# Supplementary note: sequence variants of a 63-residue minibinder against translation initiation factor IF-3

Target: bacterial translation initiation factor IF-3 (the chain shown may be one domain of it): MVEVAPNAKPPVCKIMDYGKYKYEQAQKARESRKNQQQTVVKEQKFRPKIDEHDYQTKKANVERFLEKGNKVKVTIMFRGREQSRPELGYRLLERLAEDIQEVGQVESRPKQDGRNMTMVLGPVRKGKK

Starting binder, the first reference: DEELQEIIENFYSQLKDFQEDFEELLENGDDGDEEDLIELVRDFPEFVKDFIEEIIEFLEEQQ

Predicted structure:
């Protein structure tokens, strides 16, 4: 014999309706938060004077972000006198874009924004198959 | 393990950048670099936060 009656509800129906309402509100908030969290833009910073070992390290990290489906904002940080040599930033970003083309694509071309130069990379979507 | 090593190596590479930036500001001592200093001080906590998030994401993926 079960003490819990599965259909005992007449005077409790108002309370259960309120509970369902709150549950549905919490569920909508959870779904909205989940959708927002799925769109993540990671950032990877470079200096114009980066050496080859650091370049490869940071490139590997960019590739990892792209392979996981994240967008990557690549930022070239110019300090002091480096600001007079923007060509170093463009060359670095062009090199990076070529090096990662199997896992990513350029979504925003390099552009200078104040002291920084930025490019946005996105993951390559699996098309057919 | 390879992914964790990449996360840690990237952390050290960026930490080296911060160290070099701070050292350059100290050597030059130019008041015109005040915006660079403010930006570095602002960027450092965000860098640490990003690293912690990467570690947490890696650990959650091991489940």
């Amino acid at each position: 014999m079960v003490e819990v009656a599965p259909n005992a509800k007449p005077p409790v129906c108002k309370i259960m309706d309120y509970g369902k309402y709150k549950y549905e509100q919490a569920q909508k908030a959870r779904e909205s938060r989940k959708n927002q969290q799925q769109t993540v833009v990671k950032e990877q910073k470079f200096r114009p004077k980066i050496d080859e070992h650091d370049y490869q390290t940071k490139k590997a990290n960019v590739e990892r972000f792209l392979e996981k489906g994240n967008k990557v904002k690549v930022t070239i940080m110019f300090r002091g006198r480096e600001q007079s040599r923007p060509e170093l930033g463009y060359r670095l970003l062009e090199r990076l874009a070529e090096d990662i083309q199997e896992v990513g694509q350029v979504e925003s071309r390099p552009k200078q924004d104040g002291r920084n130069m930025t490019m946005v990379l996105g993951p390559v979507r699996k098309g057919k198959k | 393990d390879e992914e964790l090593q990449e996360i840690i190596e990237n952390f050290y590479s960026q930490l080296k950048d911060f160290q070099e930036d701070f050292e350059e500001l100290l050597e030059n001592g130019d008041d015109g670099d005040e915006e660079d200093l403010i930006e570095l001080v602002r960027d450092f906590p965000e860098f640490v936060k990003d690293f912690i998030e990467e570690i947490i994401e890696f650990l959650e993926e091991q489940q």

The structures and outcomes below all come from a structure prediction model, and no experiment has tested them.

## D21->Q and N28->E

The first variant changed two residues of the binder's helix 1, D21->Q and N28->E. It was a much better predicted binder than the starting design and became the reference. D21 had packed on the target's R47 and formed salt bridges with R47 and R79. Q21 gave up that charge but packed on both arginines and made hydrogen bonds to E82 and to the backbone of M77. N28 had no steady partner, whereas E28 formed a salt bridge with R81. A plausible reason is that a neutral amide suits the mixed surroundings of E82, while an acid suits R81. The two contributions were not separated.

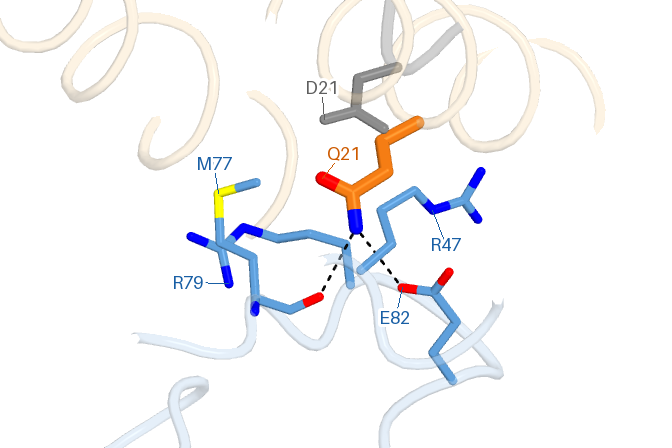
Close-up of D21->Q with target residues R47, M77, R79 and E82; the old side chain is gray, the new one orange and the target's residues blue. Each close-up shows one of several predicted models, with close polar atoms joined by dashes; only those that persist from model to model count as bonds in the text.

## E9->I and Q14->M

Both mutations lay in helix 1 and replaced polar side chains with hydrophobic ones. Predicted affinity fell sharply, and the reference was kept. In the reference, E9 only grazed the target's T57, while Q14 made hydrogen bonds to Q44 and to the backbone of K45. Methionine cannot replace those side-chain hydrogen bonds, which may have contributed. The variant had no reliably predicted position on the target, however, so its own contacts cannot be read, nor the two mutations told apart.

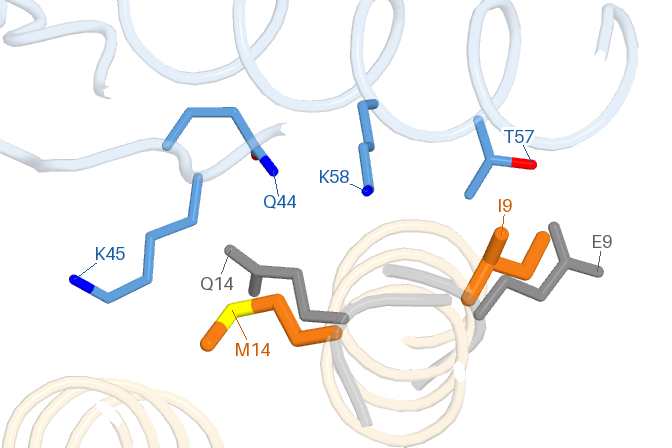
Close-up of Q14->M and E9->I, with the variant laid onto the earlier design's pose, near target residues Q44, K45, T57 and K58.

## E9->V and E39->K

This variant paired E9->V in helix 1 with E39->K in helix 2. It was a much poorer predicted binder, so the reference stood. V9 touched T57 as lightly as E9 had. E39 had packed on the target's R115 and formed a salt bridge with it; K39 lost both and made only slight contact with N116. Binder residues E24 and E28 gained salt bridges with R79, but Q21 lost its hydrogen bond to E82 and D36 its hydrogen bond to Q83. Placing a positive charge in an arginine-rich area is a likely part of the problem.

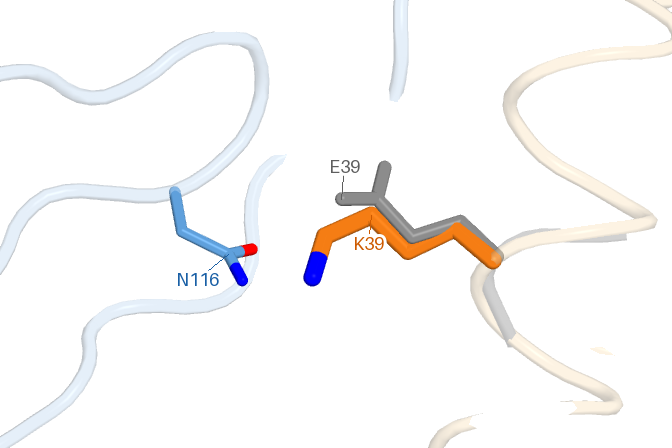
Close-up of E39->K beside target residue N116, with the old binder laid onto the new pose.

## E3->R and E39->I

Here E3->R, near the start of helix 1, was combined with E39->I in helix 2. Predicted affinity dropped by a large margin, and the reference did not change. E3 had formed salt bridges with the target's R64 and K68; R3 faced the same two residues with a matching positive charge, so repulsion probably replaced attraction. I39 found no steady contact in place of E39's salt bridge with R115. Q14 and Q21 also lost hydrogen bonds to the target. Since both mutations removed charge pairs, the loss cannot be assigned to either alone.

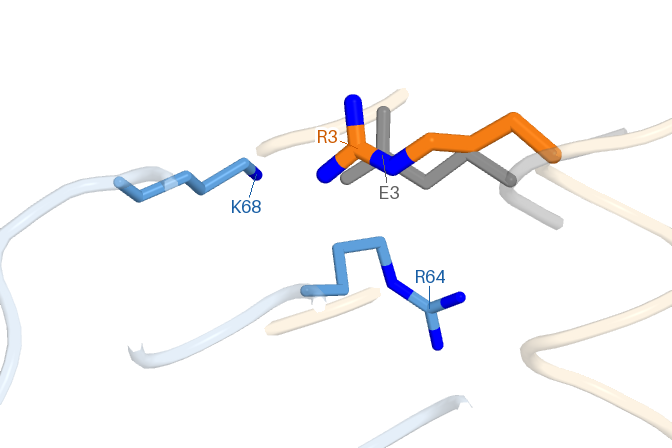
Close-up of E3->R with target residues R64 and K68.

## E39->L and E61->D

Two helix 2 acids were changed, E39->L and E61->D. The variant was about as good a predicted binder as the reference, which was retained. L39 lost the salt bridge with the target's R115 but packed on both R79 and R115. D61 kept its negative charge, yet its shorter side chain barely reached K68, where E61 had formed a salt bridge. Leucine's packing may have offset the lost charge pair at position 39, though a combined result cannot establish this.

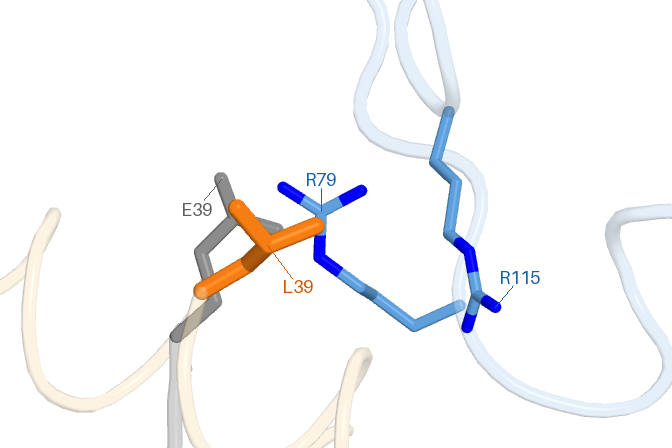
Close-up of E39->L with target residues R79 and R115.

## F18->Y and D43->N

The mutations were F18->Y in helix 1 and D43->N in helix 2. Together they made a much poorer predicted binder, and the reference remained in place. F18 had packed on the target's K45; Y18 made a hydrogen bond to K45 and packed on M77. D43 had formed a salt bridge with R79, while N43 made only faint contact with K45. Q21's hydrogen bond to E82 was also lost. Asparagine carries no charge to pair with R79, a possible cause of the decline, but this variant alone does not isolate it.

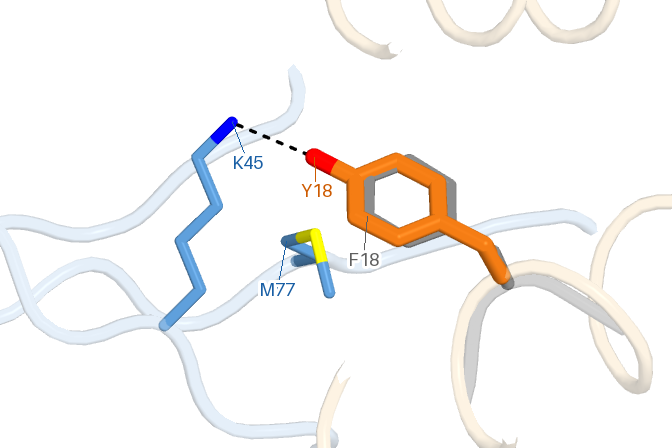
Close-up of F18->Y with target residues K45 and M77.

## F18->E and E35->D

This time F18->E in helix 1 accompanied E35->D, near the start of helix 2. Predicted affinity fell, and the reference was unchanged. E18 had no steady target contact, despite its charge being opposite to that of K45. D35 gained a salt bridge with the target's R115, but E39 lost its own with the same arginine. Binder residue F47 newly packed on K45 and M77. The loss of an aromatic contact at position 18 may have mattered, although the new contacts elsewhere leave the balance uncertain.

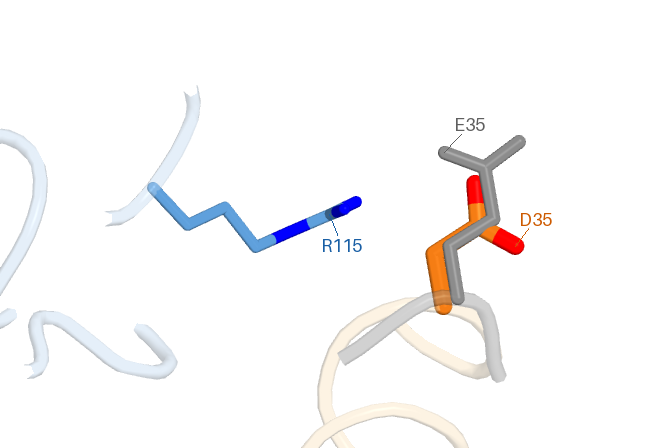
Close-up of E35->D with target residue R115.

## F18->M and E54->G

F18->M in helix 1 was tested with E54->G in helix 2. The result was a poorer predicted binder, leaving the reference as before. M18 lost the packing on the target's K45. E54 had formed salt bridges with K42 and R64 and packed on F65; G54 made none of these contacts. Glycine has no side chain with which to hold such a site, a likely contributor. Other contacts shifted too, including the loss of I7's packing on R64, so the effect cannot be divided between the mutations.

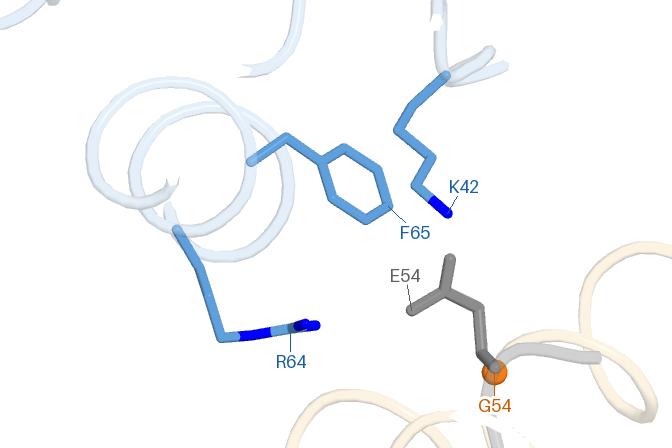
Close-up of E54->G with target residues K42, R64 and F65.

## S13->R and E54->D

The pair was S13->R in helix 1 and E54->D in helix 2. Predicted affinity fell steeply, and the reference was kept. S13 had made a hydrogen bond to the target's D54, and the binder's E54 had bridged K42 and R64 while packing on F65. The variant was not placed reliably on the target, so the fate of these contacts is unknown. Charge offers no simple explanation: arginine is opposite in charge to the target's D54, and aspartate preserves the acid at binder position 54.

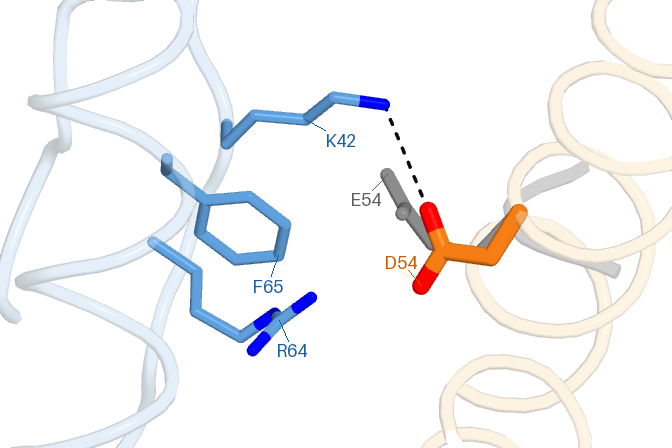
Close-up of E54->D with target residues K42, R64 and F65.

## E9->D and F18->Y

Both mutations were in helix 1: E9->D and F18->Y. Predicted affinity was essentially level with that of the reference, which stayed. D9 touched the target's T57 as lightly as E9 had. Y18 exchanged packing on K45 for a hydrogen bond to K45 and packing on M77, the same contacts it made beside D43->N. Tyrosine is both aromatic and polar, which probably lets it serve here. The level result also makes D43->N the more likely source of that earlier variant's decline.

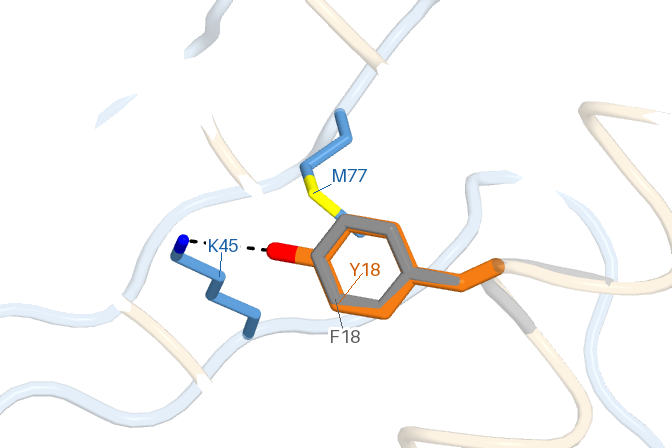
Close-up of F18->Y with target residues K45 and M77.

## E6->L and F18->Y

Another helix 1 pair joined E6->L to F18->Y. This was a better predicted binder and became the new reference, with L6 and Y18 carried forward alongside Q21 and E28. E6 had made only light contact with the target's A60 and R64, while L6 packed on A60, N61 and R64. Y18 again made a hydrogen bond to K45 and packed on M77. Leucine's hydrophobic side chain probably suits the patch around A60. Because F18->Y had made little difference beside E9->D, L6 is the likelier source of the gain, though it was not tested alone.

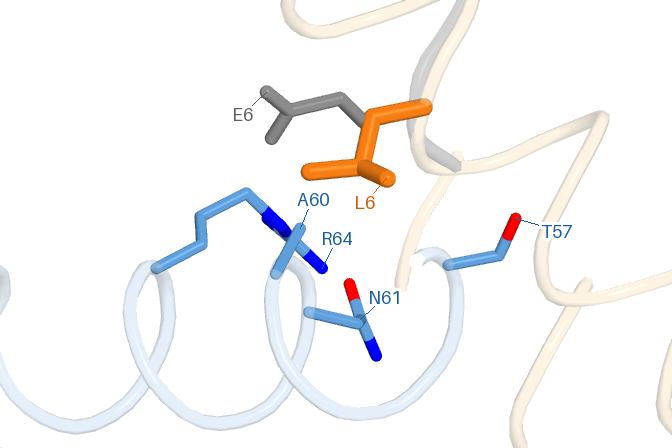
Close-up of E6->L with target residues T57, A60, N61 and R64.

## I7->Y and E24->D

Against the new reference, helix 1 received I7->Y and E24->D. The variant was a much poorer predicted binder and was not carried forward. Y7 packed on the target's R64 and also on F65, beyond the R64 contact of I7. D24 kept both the salt bridge with R47 and the unfavorable closeness to E82. Elsewhere, the binder's E54 lost its salt bridges with K42 and R64. The larger tyrosine may have disturbed that neighboring network, but the added packing by itself gives no reason for a decline.

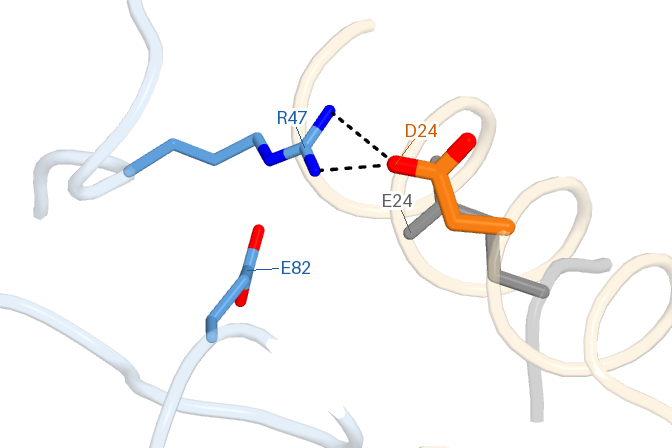
Close-up of E24->D with target residues R47 and E82.

## N10->A and K16->R

The next helix 1 mutations were N10->A and K16->R. Predicted affinity was nearly unchanged, and the reference was retained. A10 still packed on the target's N61 but lost N10's hydrogen bond to Q44. R16 maintained the salt bridges with D51 and D54, as expected from its conserved positive charge. Q14 traded its hydrogen bonds to Q44 and the backbone of K45 for one to K58, and packed on K45. The retained and replaced contacts are consistent with the level outcome.

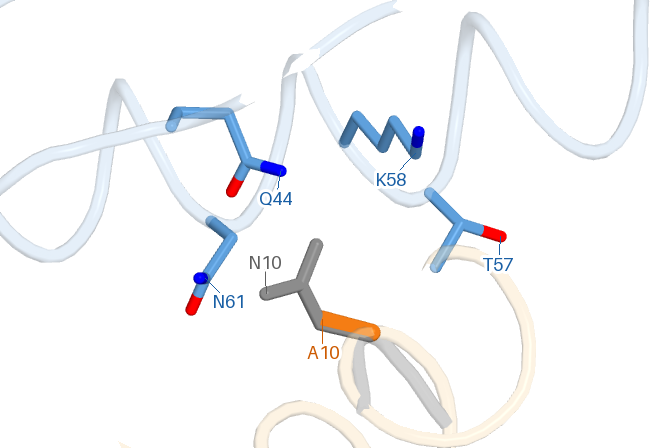
Close-up of N10->A with target residues Q44, T57, K58 and N61.

## E24->D and D36->E

One acid was swapped for another at two sites, E24->D in helix 1 and D36->E in helix 2. The variant was on a par with the reference in predicted affinity, and the reference stood. D24 again kept the salt bridge with the target's R47. E36 preserved the salt bridge with R115 and the hydrogen bonds to Q83 and the backbone of G80, losing only the packing on R79. Conserved charge probably explains the tolerance. It also shifts suspicion for the previous E24->D variant's decline toward I7->Y.

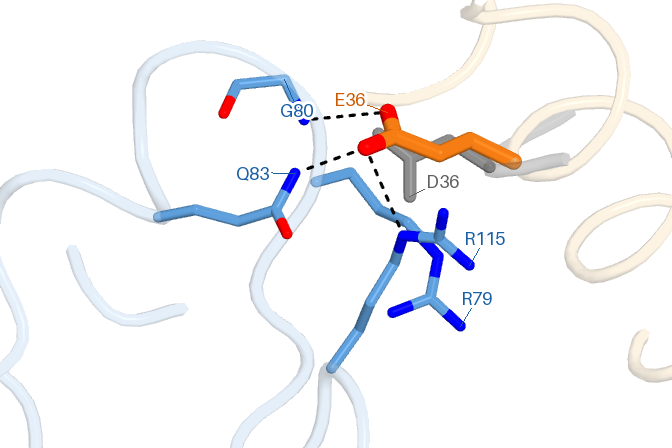
Close-up of D36->E with target residues R79, G80, Q83 and R115.

## N10->V and E35->Y

N10->V in helix 1 was paired with E35->Y in helix 2. There was little change in predicted affinity, and the reference remained. V10 packed on the target's T57 and N61 but could not keep the hydrogen bond to Q44. Y35 packed on R115, which E35 had barely met. Q14 again turned from Q44 and K45 to a hydrogen bond with K58. New packing may have compensated for the lost polar contacts.

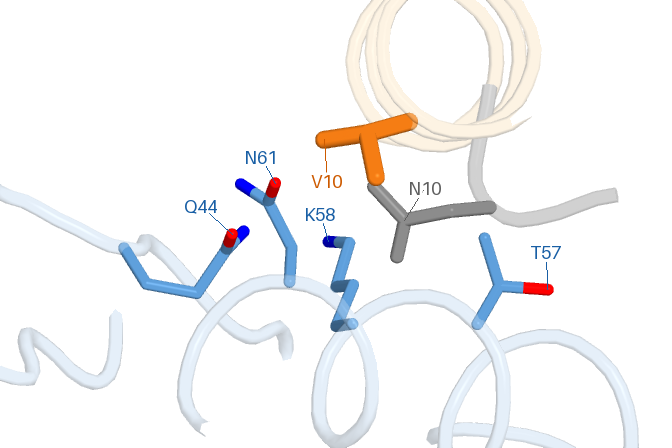
Close-up of N10->V with target residues Q44, T57, K58 and N61.

## N10->T and Q14->D

Two neighboring contact sites in helix 1 carried N10->T and Q14->D. The variant was roughly equal to the reference as a predicted binder, so no change was carried forward. T10 kept the packing on the target's N61 without the hydrogen bond to Q44. D14 retained a hydrogen bond to Q44 and exchanged the one to the backbone of K45 for a salt bridge with K58. An acid opposite a lysine is a reasonable substitute for the lost polar contact.

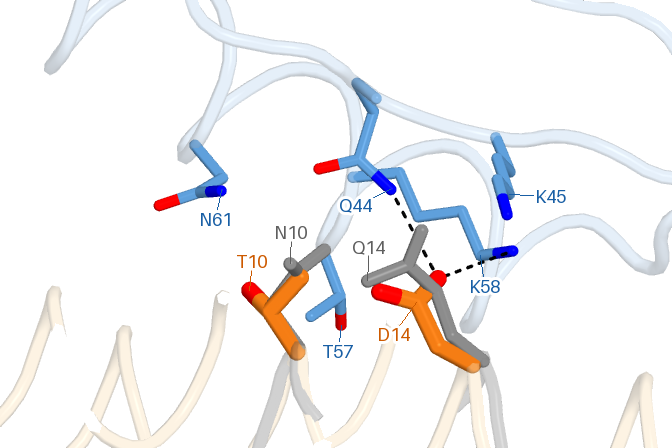
Close-up of N10->T and Q14->D with target residues Q44, K45, T57, K58 and N61.

## D36->W and L40->W

Two tryptophans were introduced in helix 2, D36->W and L40->W. This was a poorer predicted binder, and the reference was kept. W36 still packed on the target's R79 and R115 but lost the salt bridge with R115 and the hydrogen bonds to Q83 and the backbone of G80. W40 lost L40's packing on R79, and D43 lost its salt bridge with the same arginine. Tryptophan cannot supply the negative charge that D36 offered, a likely part of the decline, but L40->W may also have contributed.

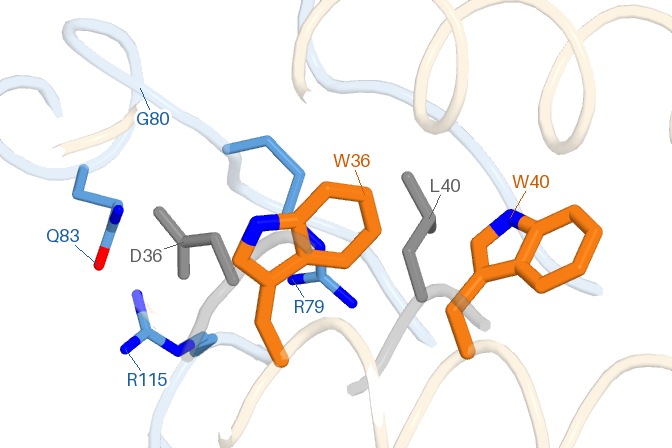
Close-up of D36->W and L40->W with target residues R79, G80, Q83 and R115.

## Overall best design

The best design overall was the E6->L, F18->Y variant, which also carried D21->Q and N28->E. It was a much better predicted binder than the starting design.

Best design: DEELQLIIENFYSQLKDYQEQFEELLEEGDDGDEEDLIELVRDFPEFVKDFIEEIIEFLEEQQ

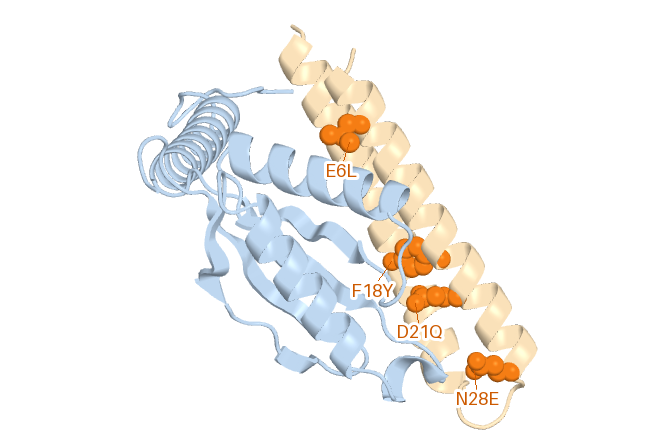
The whole complex, with the target in pale blue, the binder in pale orange and side chains that differ from the starting design as orange spheres.

## What this target wants from a binder

The predictions favor an acidic binder surface against the target's many lysines and arginines. In helix 1, E3 meets R64 and K68, and E24 meets R47. In helix 2, D36 meets R115, D43 meets R79, and E54 meets K42 and R64. Aspartate and glutamate appeared interchangeable at 24 and 36. Position 54 may be less forgiving, since both variants there declined, but each carried a second mutation. Basic side chains at 3 and 39 are best avoided, with the same caution. Leucine at 39 was tolerated, so an acid is not strictly required there.

Charge is not the whole answer. Position 16 needs a basic residue for D51 and D54, and lysine and arginine both served. Position 21 favors a neutral, hydrogen-bonding glutamine near M77 and E82, and position 28 an acid for R81, though these two were tested only together. Position 6 appears to want a hydrophobic side chain against A60, N61 and R64. Position 18 favors an aromatic one near K45 and M77: tyrosine worked in two of its three pairings, while glutamate and methionine lost contact.

Position 10 is permissive, accepting alanine, valine and threonine. Position 14 accepted aspartate, but methionine there accompanied a steep decline. Less certain warnings apply to tyrosine at 7 and to tryptophan at 36 and 40, where added bulk brought no predicted benefit.